# Substitutions in a minibinder against a DUF3237 family protein

The target was a DUF3237 family protein from Treponema bryantii.

Target sequence: MEKLFEINVHITGFNQVKSPEMTVNFISFDGYCDTPFFKGTIIEGGVDTQKFETGKDGTLSARYILKGKDNKDKDTFIFIENNGICKPDGTVTTVPCIITDNEKLRPIFAGKLSGKVVGVDTPEHDRIIIEIYKD

Starting minibinder: SAEKERIHANALRRAMGILDGAKDGDLDELDEAADEAKSFLRDLKEEYEEKGDEEVVDGINHIKYLAKVEYYKLREQIKEREAAQ

Backbone model:
Amino acid sequence: MEKLFEINVHITGFNQVKSPEMTVNFISFDGYCDTPFFKGTIIEGGVDTQKFETGKDGTLSARYILKGKDNKDKDTFIFIENNGICKPDGTVTTVPCIITDNEKLRPIFAGKLSGKVVGVDTPEHDRIIIEIYKD
Amino acid sequence: SAEKERIHANALRRAMGILDGAKDGDLDELDEAADEAKSFLRDLKEEYEEKGDEEVVDGINHIKYLAKVEYYKLREQIKEREAAQ
């Protein structure tokens, strides 16, 4: 399993709807990505939607668009949707789906992918790294 | 394994409990709780890194994300409470 890249994420908002049966969290974020093949930022609308029912596995769905340039300075958009199951013990398994308008980058994202969402040990309490791996 | 699930569940419970203990305080008290939860999770992660247990480390990393979401939630609640006073 090979790490393709990391997305540096900053939480910018939190909204919640609760019912007796379910809690839904909307976590807004921005951030950036700086790799040898692509440099860019998350545009308006990055959000992680989390759904929890008491006593059941939760679901996570992070959706965001990166806008930037590839290593040939070509304007590029990358859409990432990272869907996962969050177990009651706080662990997660996620499967990212990555779509891009840059045909040269599409092979990099082809095949089976996996993702990890990592809290970062910085003085700030709202910094996260999303790691994307290719199997 | 059941042992790894127990380690993760205990880590999640303790980190969230530390943060919950600051919910009725001010932003400074919340930041102190967040530092405490961060130190707890960091020390636990280091223990299992030394043991080479990648599965436990991966789970702790995600629990750290969940703690940051909880911190942000509590921060917004405290700001709303203080703005209403």

All structures and binding effects described here were predicted computationally, not measured in experiments.

## The target loops around Asp89 and His125

Round 1 made the binder substitution Ile63Val in helix 3, and predicted binding was much weaker than for the starting design, which remained the baseline. Isoleucine had rested against target Gly90, whereas the shorter valine only grazed Asp89 and Gly90. The lost packing probably outweighed the hydrogen bonds gained elsewhere.

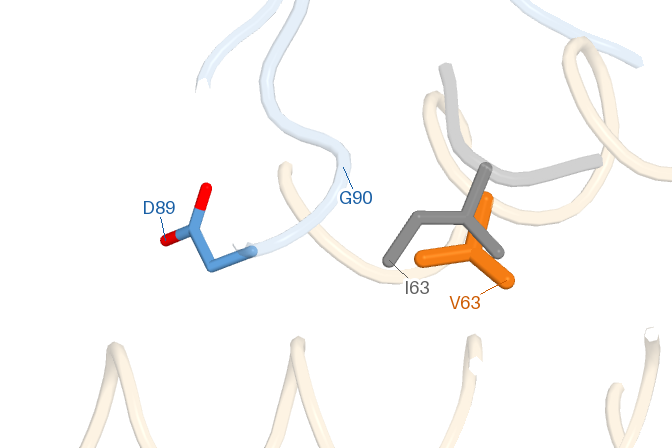
Ile63Val near target Asp89 and Gly90, with the old side chain in gray, the new one in orange and target residues in blue. Dashes in these pictures mark polar contacts in a single prediction; the discussion ignores those that don't recur across predictions.

In round 2, Glu5Asp/Lys68Arg was predicted to be deleterious and was dropped. On helix 3, arginine formed a salt bridge with target Asp126 but gave up lysine's hydrogen bond to the Val120 backbone. On helix 1, Asp5 put a negative charge near target Asp89. Either change could have been responsible.

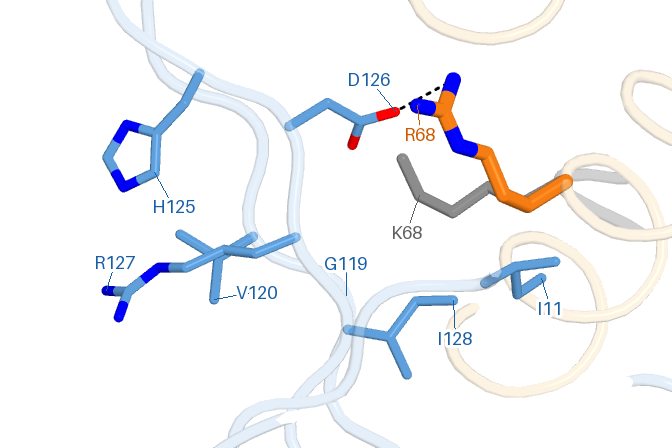
Lys68Arg with target residues including Val120, His125 and Asp126.

Round 3 tried His8Tyr/Ile63Phe, and the modelled interaction got weaker, so the baseline stood. Both side chains kept their target partners, Asp89 and Thr91 for Tyr8 and Gly90 for Phe63. However, binder Asn61 and His62 lost hydrogen bonds to the target backbone, suggesting that the added bulk shifted helix 3.

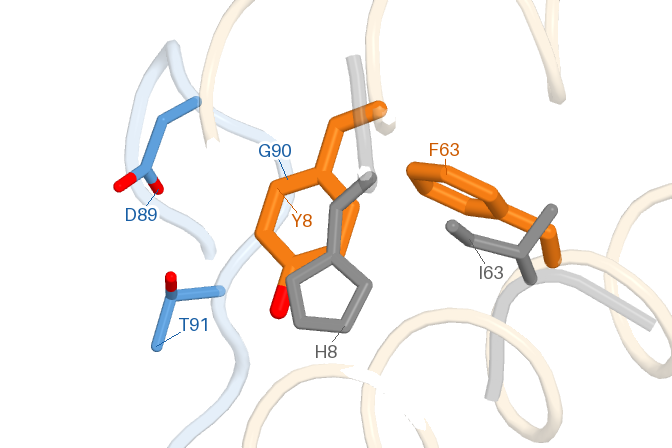
His8Tyr/Ile63Phe beside target Asp89, Gly90 and Thr91.

## Helix 3 along the target's strands

Lys38Phe/Tyr72Phe, in round 4, was predicted to be neutral and was not kept. Phe72 covered the same target stretch as tyrosine, Ile11 to Phe14, without the hydrogen bond to the Thr12 backbone. On helix 2, Phe38 traded a bond to target Thr122 for contact with His125. Neither bond appeared essential.

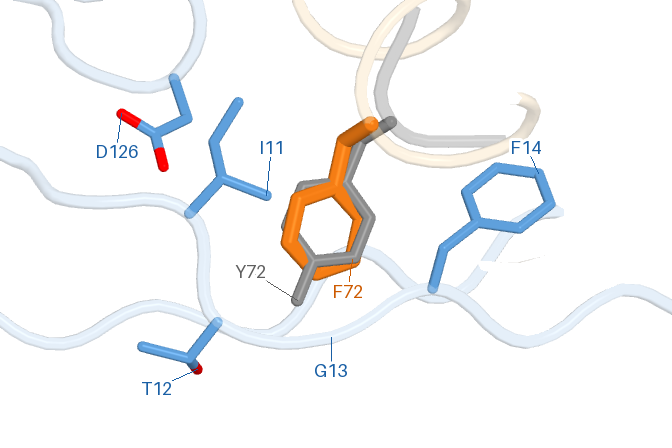
Tyr72Phe with target Ile11 to Phe14 and Asp126.

Round 5 combined Glu5Thr/Lys64Pro/Lys68Leu/Tyr71Phe; the design was predicted to bind worse and was set aside. Pro64 lost the salt bridge to target Asp121 and found no lasting partner, and proline tends to distort helices. Leu68 lay against target Ile11 and His125 but could not replace lysine's hydrogen bonding. The individual effects could not be separated.

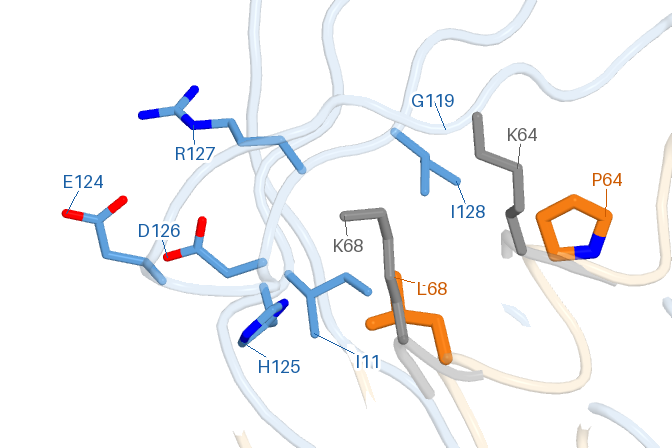
Lys68Leu and Lys64Pro near target Ile11, Gly119 and Glu124 to Ile128.

Round 6 tested Lys64Ala alone. Predicted binding was stronger, and this became the baseline. Lysine had touched target Gly119 and paired with Asp121, while alanine settled against Val120. Binder Lys45 gained a hydrogen bond to the target Val118 backbone and binder Glu54 a salt bridge with target Lys116, although helix 2 lost contacts with His125. A small, helix-favoring side chain may have fitted here better than a long, charged one.

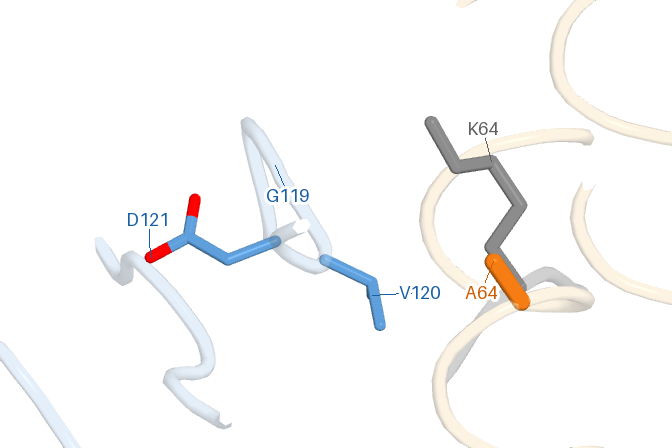
Lys64Ala beside target Gly119, Val120 and Asp121.

With Glu5Asn/His62Tyr in round 7, the modelled interaction got weaker, and neither substitution was kept. Tyr62 reached target Val92, Thr94 and Val117 but lacked histidine's hydrogen bond to the Gly90 backbone. Binder position 5 stayed at the fringe, making tyrosine the likelier cause.

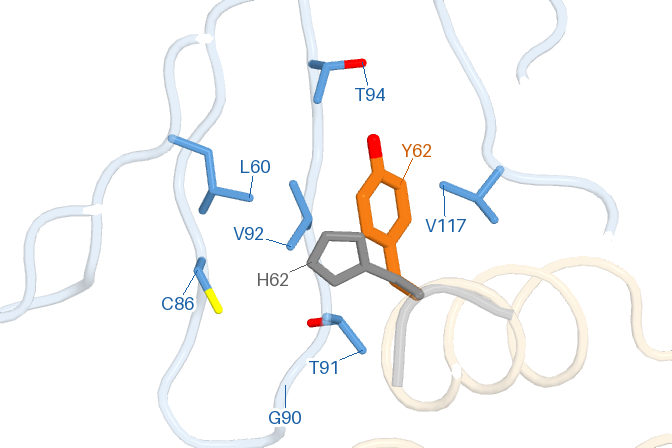
His62Tyr among target residues including Gly90, Val92, Thr94 and Val117.

Round 8 introduced Asp58Glu/Val69Ile/Tyr72Trp/Glu76Ile, which left predicted binding about the same and the baseline unchanged. Ile69 met target Phe14 and Ile27 as valine had, Trp72 spread across target Ile11 to Gly13, and Ile76 reached Phe14. Glu58 lacked aspartate's salt bridge to target Lys116, so gains and losses may have cancelled.

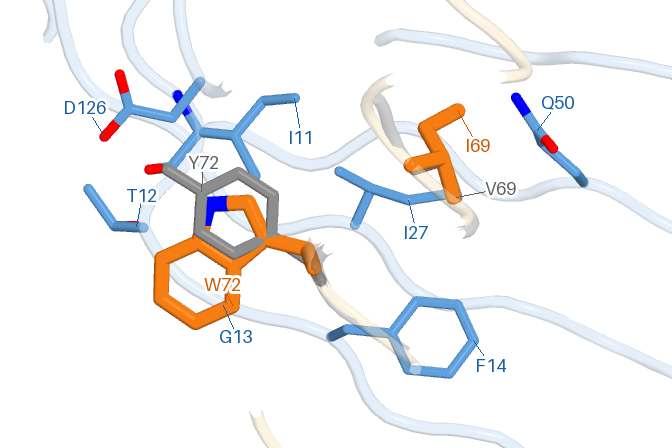
Tyr72Trp and Val69Ile with target residues including Ile11, Phe14 and Ile27.

Ala9Leu/Lys38Ser/Ala64Gly/Lys73Asp followed in round 9, was predicted to be neutral and was not adopted. Asp73 stayed against target Phe14 while adding a hydrogen bond to Gln16 and a salt bridge with Lys18. Gly64, lacking alanine's methyl group, only brushed target Val120, which may have offset those additions.

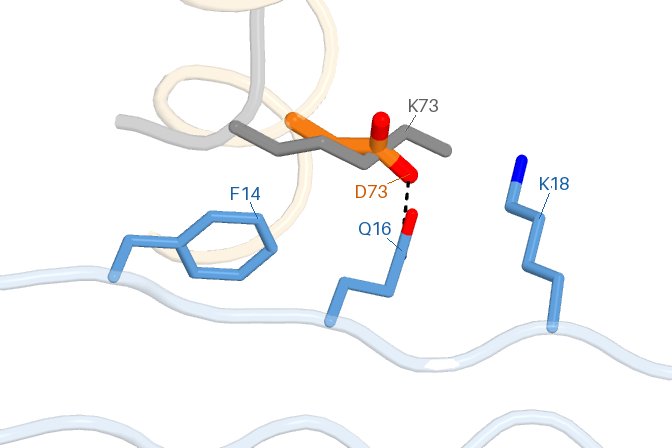
Lys73Asp with target Phe14, Gln16 and Lys18.

In round 10, Asn61Asp/Val69Asp was predicted to be deleterious and was discarded. Binder Val69 had occupied a nonpolar patch formed by target Phe14 and Ile27. Aspartate bonded to target Gln50 but lost Phe14 and sat near the similarly charged Asp48. Binder Asp61 also lost asparagine's hydrogen bond to the target Val117 backbone, so both substitutions plausibly contributed.

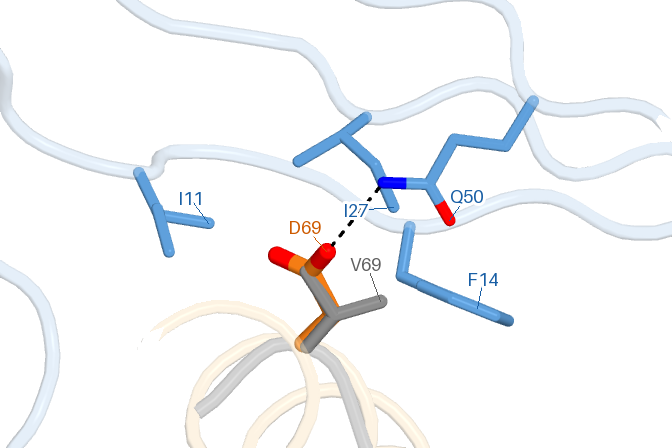
Val69Asp with target Ile11, Phe14, Ile27 and Gln50.

## The surface around target Val92, Val117 and Ile128

Round 11 made His62Asn/Tyr72Val, which was predicted to bind better and became the baseline. Asn62 hydrogen-bonded to the backbone of target Val92 instead of Gly90, and Val72 fitted against target Ile11, Gly13 and Asp126. Helix 2 also regained contacts with target His125. A compact amide may suit the exposed strand backbone, though neither substitution was tested alone.

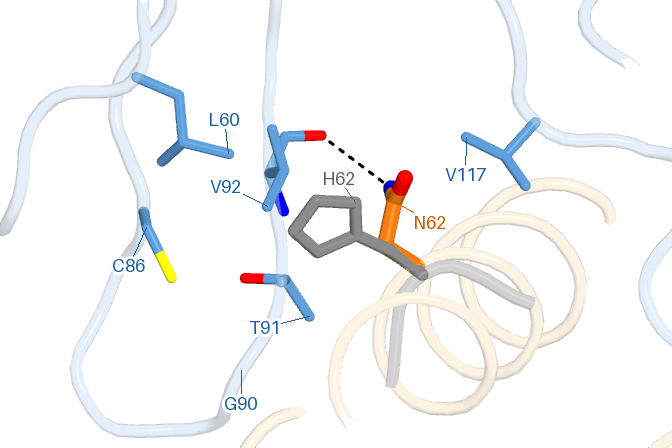
His62Asn near target residues including Gly90, Thr91, Val92 and Val117.

After Glu5Met/Glu54Asp/Leu66Phe/Lys68Ile in round 12, the modelled interaction was essentially unchanged, and the baseline stood. Leu66 had touched target Gly90, and phenylalanine extended to Leu60, Cys86 and Val92. Meanwhile, Ile68 forfeited lysine's hydrogen bonds, and Asp54 lost the salt bridge to target Lys116. The added nonpolar packing may have compensated.

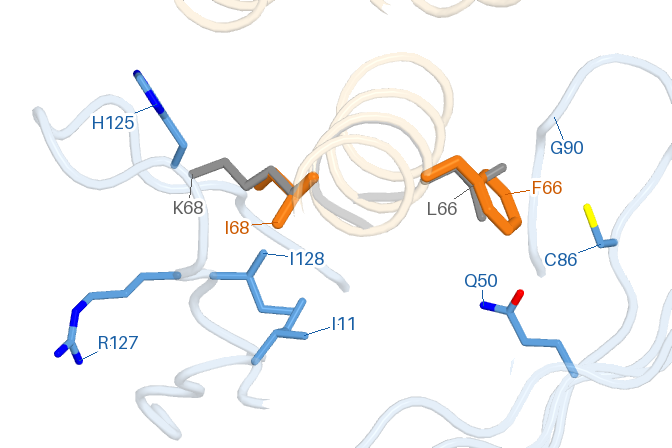
Lys68Ile and Leu66Phe with target residues including Cys86, Gly90, His125 and Ile128.

Round 13 brought Lys38Leu/Glu46Lys/Glu50Asp/Tyr65Phe, a set predicted to be beneficial and carried forward as the baseline. Phe65 lost tyrosine's hydrogen bond to target Asp48 and nestled among Leu60, Val117 and Ile128, surroundings that probably suit a ring without a hydroxyl. Leu38 leaned on target His125 instead of Asp121 and Thr122. Binder positions 46 and 50 had no persistent target contact before or after, but no single substitution could be credited.

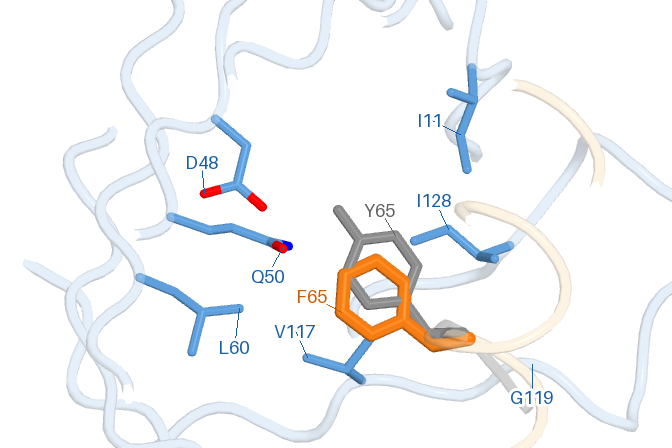
Tyr65Phe among target residues including Asp48, Leu60, Val117 and Ile128.

## The target loops around Asp126 and Pro88

Lys4Gln/Arg75Lys, in round 14, was predicted to be neutral and was not retained. Binder position 4 stayed clear of the target. On helix 3, Lys75 lost arginine's salt bridge with target Asp126, while neighboring Glu76 picked up contacts with target Phe14. That bridge therefore seemed replaceable.

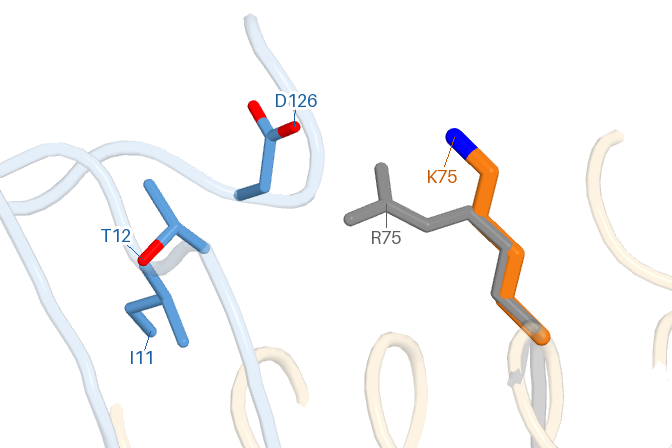
Arg75Lys with target Ile11, Thr12 and Asp126.

Round 15 tested Ala34Val/Leu38Met/Asn62Met/Lys68Leu. Predicted binding was much weaker, and the baseline was kept. Binder Lys68 had hydrogen-bonded to the backbone of target Gly119, Thr122, Glu124 and Arg127, and binder Asn62 to that of target Val92 and Val117. Their nonpolar replacements made none of these bonds, and Met38 scarcely reached target His125. Losing both polar anchors together probably explained much of the drop.

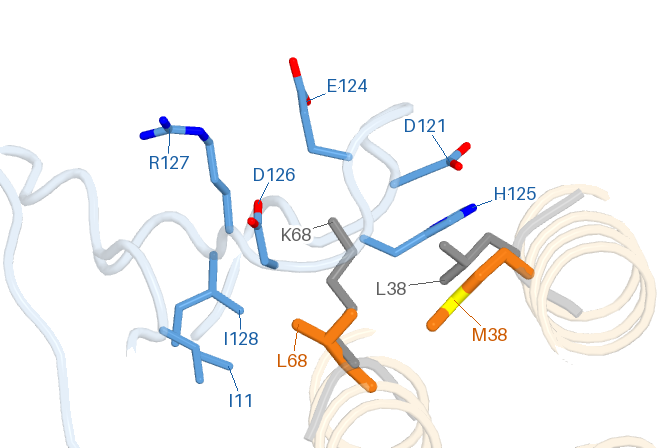
Lys68Leu and Leu38Met near target Ile11, Asp121 and Glu124 to Ile128.

In round 16, Leu12Arg on helix 1 made no clear difference to predicted binding and was not kept. Leucine had only skimmed target Pro88 to Gly90, whereas arginine bonded to the Pro88 backbone and rested on Gly90. The contacts did not explain why this brought no gain.

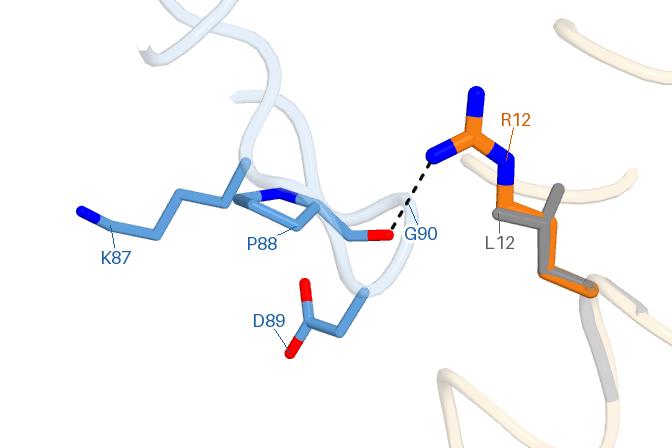
Leu12Arg beside target Lys87, Pro88, Asp89 and Gly90.

## The whole interface

The best design came from round 13 and carried Lys38Leu/Glu46Lys/Glu50Asp/His62Asn/Lys64Ala/Tyr65Phe/Tyr72Val. It was predicted to bind far better than the starting design, and its interface was modelled with confidence.

Final minibinder: SAEKERIHANALRRAMGILDGAKDGDLDELDEAADEALSFLRDLKKEYEDKGDEEVVDGINNIAFLAKVEYVKLREQIKEREAAQ

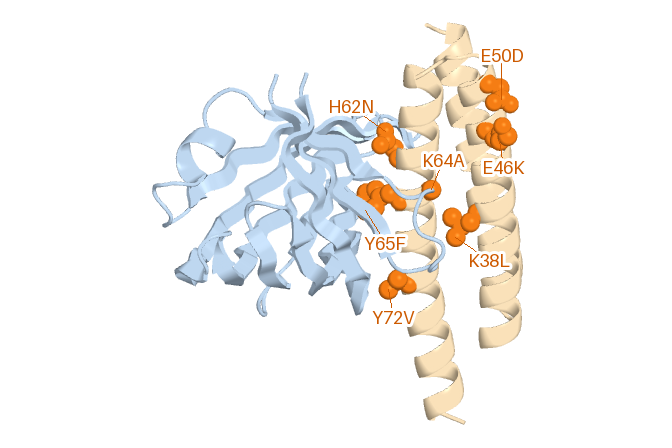
The final complex, with the target in pale blue, the binder in pale orange and side chains that differ from the start as orange spheres.

The predictions favored an interface carried by binder helix 3, with polar side chains where the target exposed its backbone: Asn62 toward Val92 and Val117, and Lys68 toward the loop from Gly119 to Arg127. Around these, they favored nonpolar side chains of suitable size: Ile63 on target Gly90, a small Ala64 against Val120, Phe65 among Leu60, Val117 and Ile128, and Val69 on Phe14 and Ile27. Binder position 72 accepted valine or an aromatic ring, and helix 2, including Leu38, supported target His125.

The predictions argued against shortening binder Ile63. Less directly, since these substitutions came in combinations, they disfavored phenylalanine at 63, tyrosine or methionine at 62, proline at 64 and aspartate at 61 or 69. Replacing Lys68 accompanied weaker predicted binding in every case but one, where Phe66 added packing. Extra polar contacts at the rim, from binder positions 12 and 73, brought no evident predicted benefit.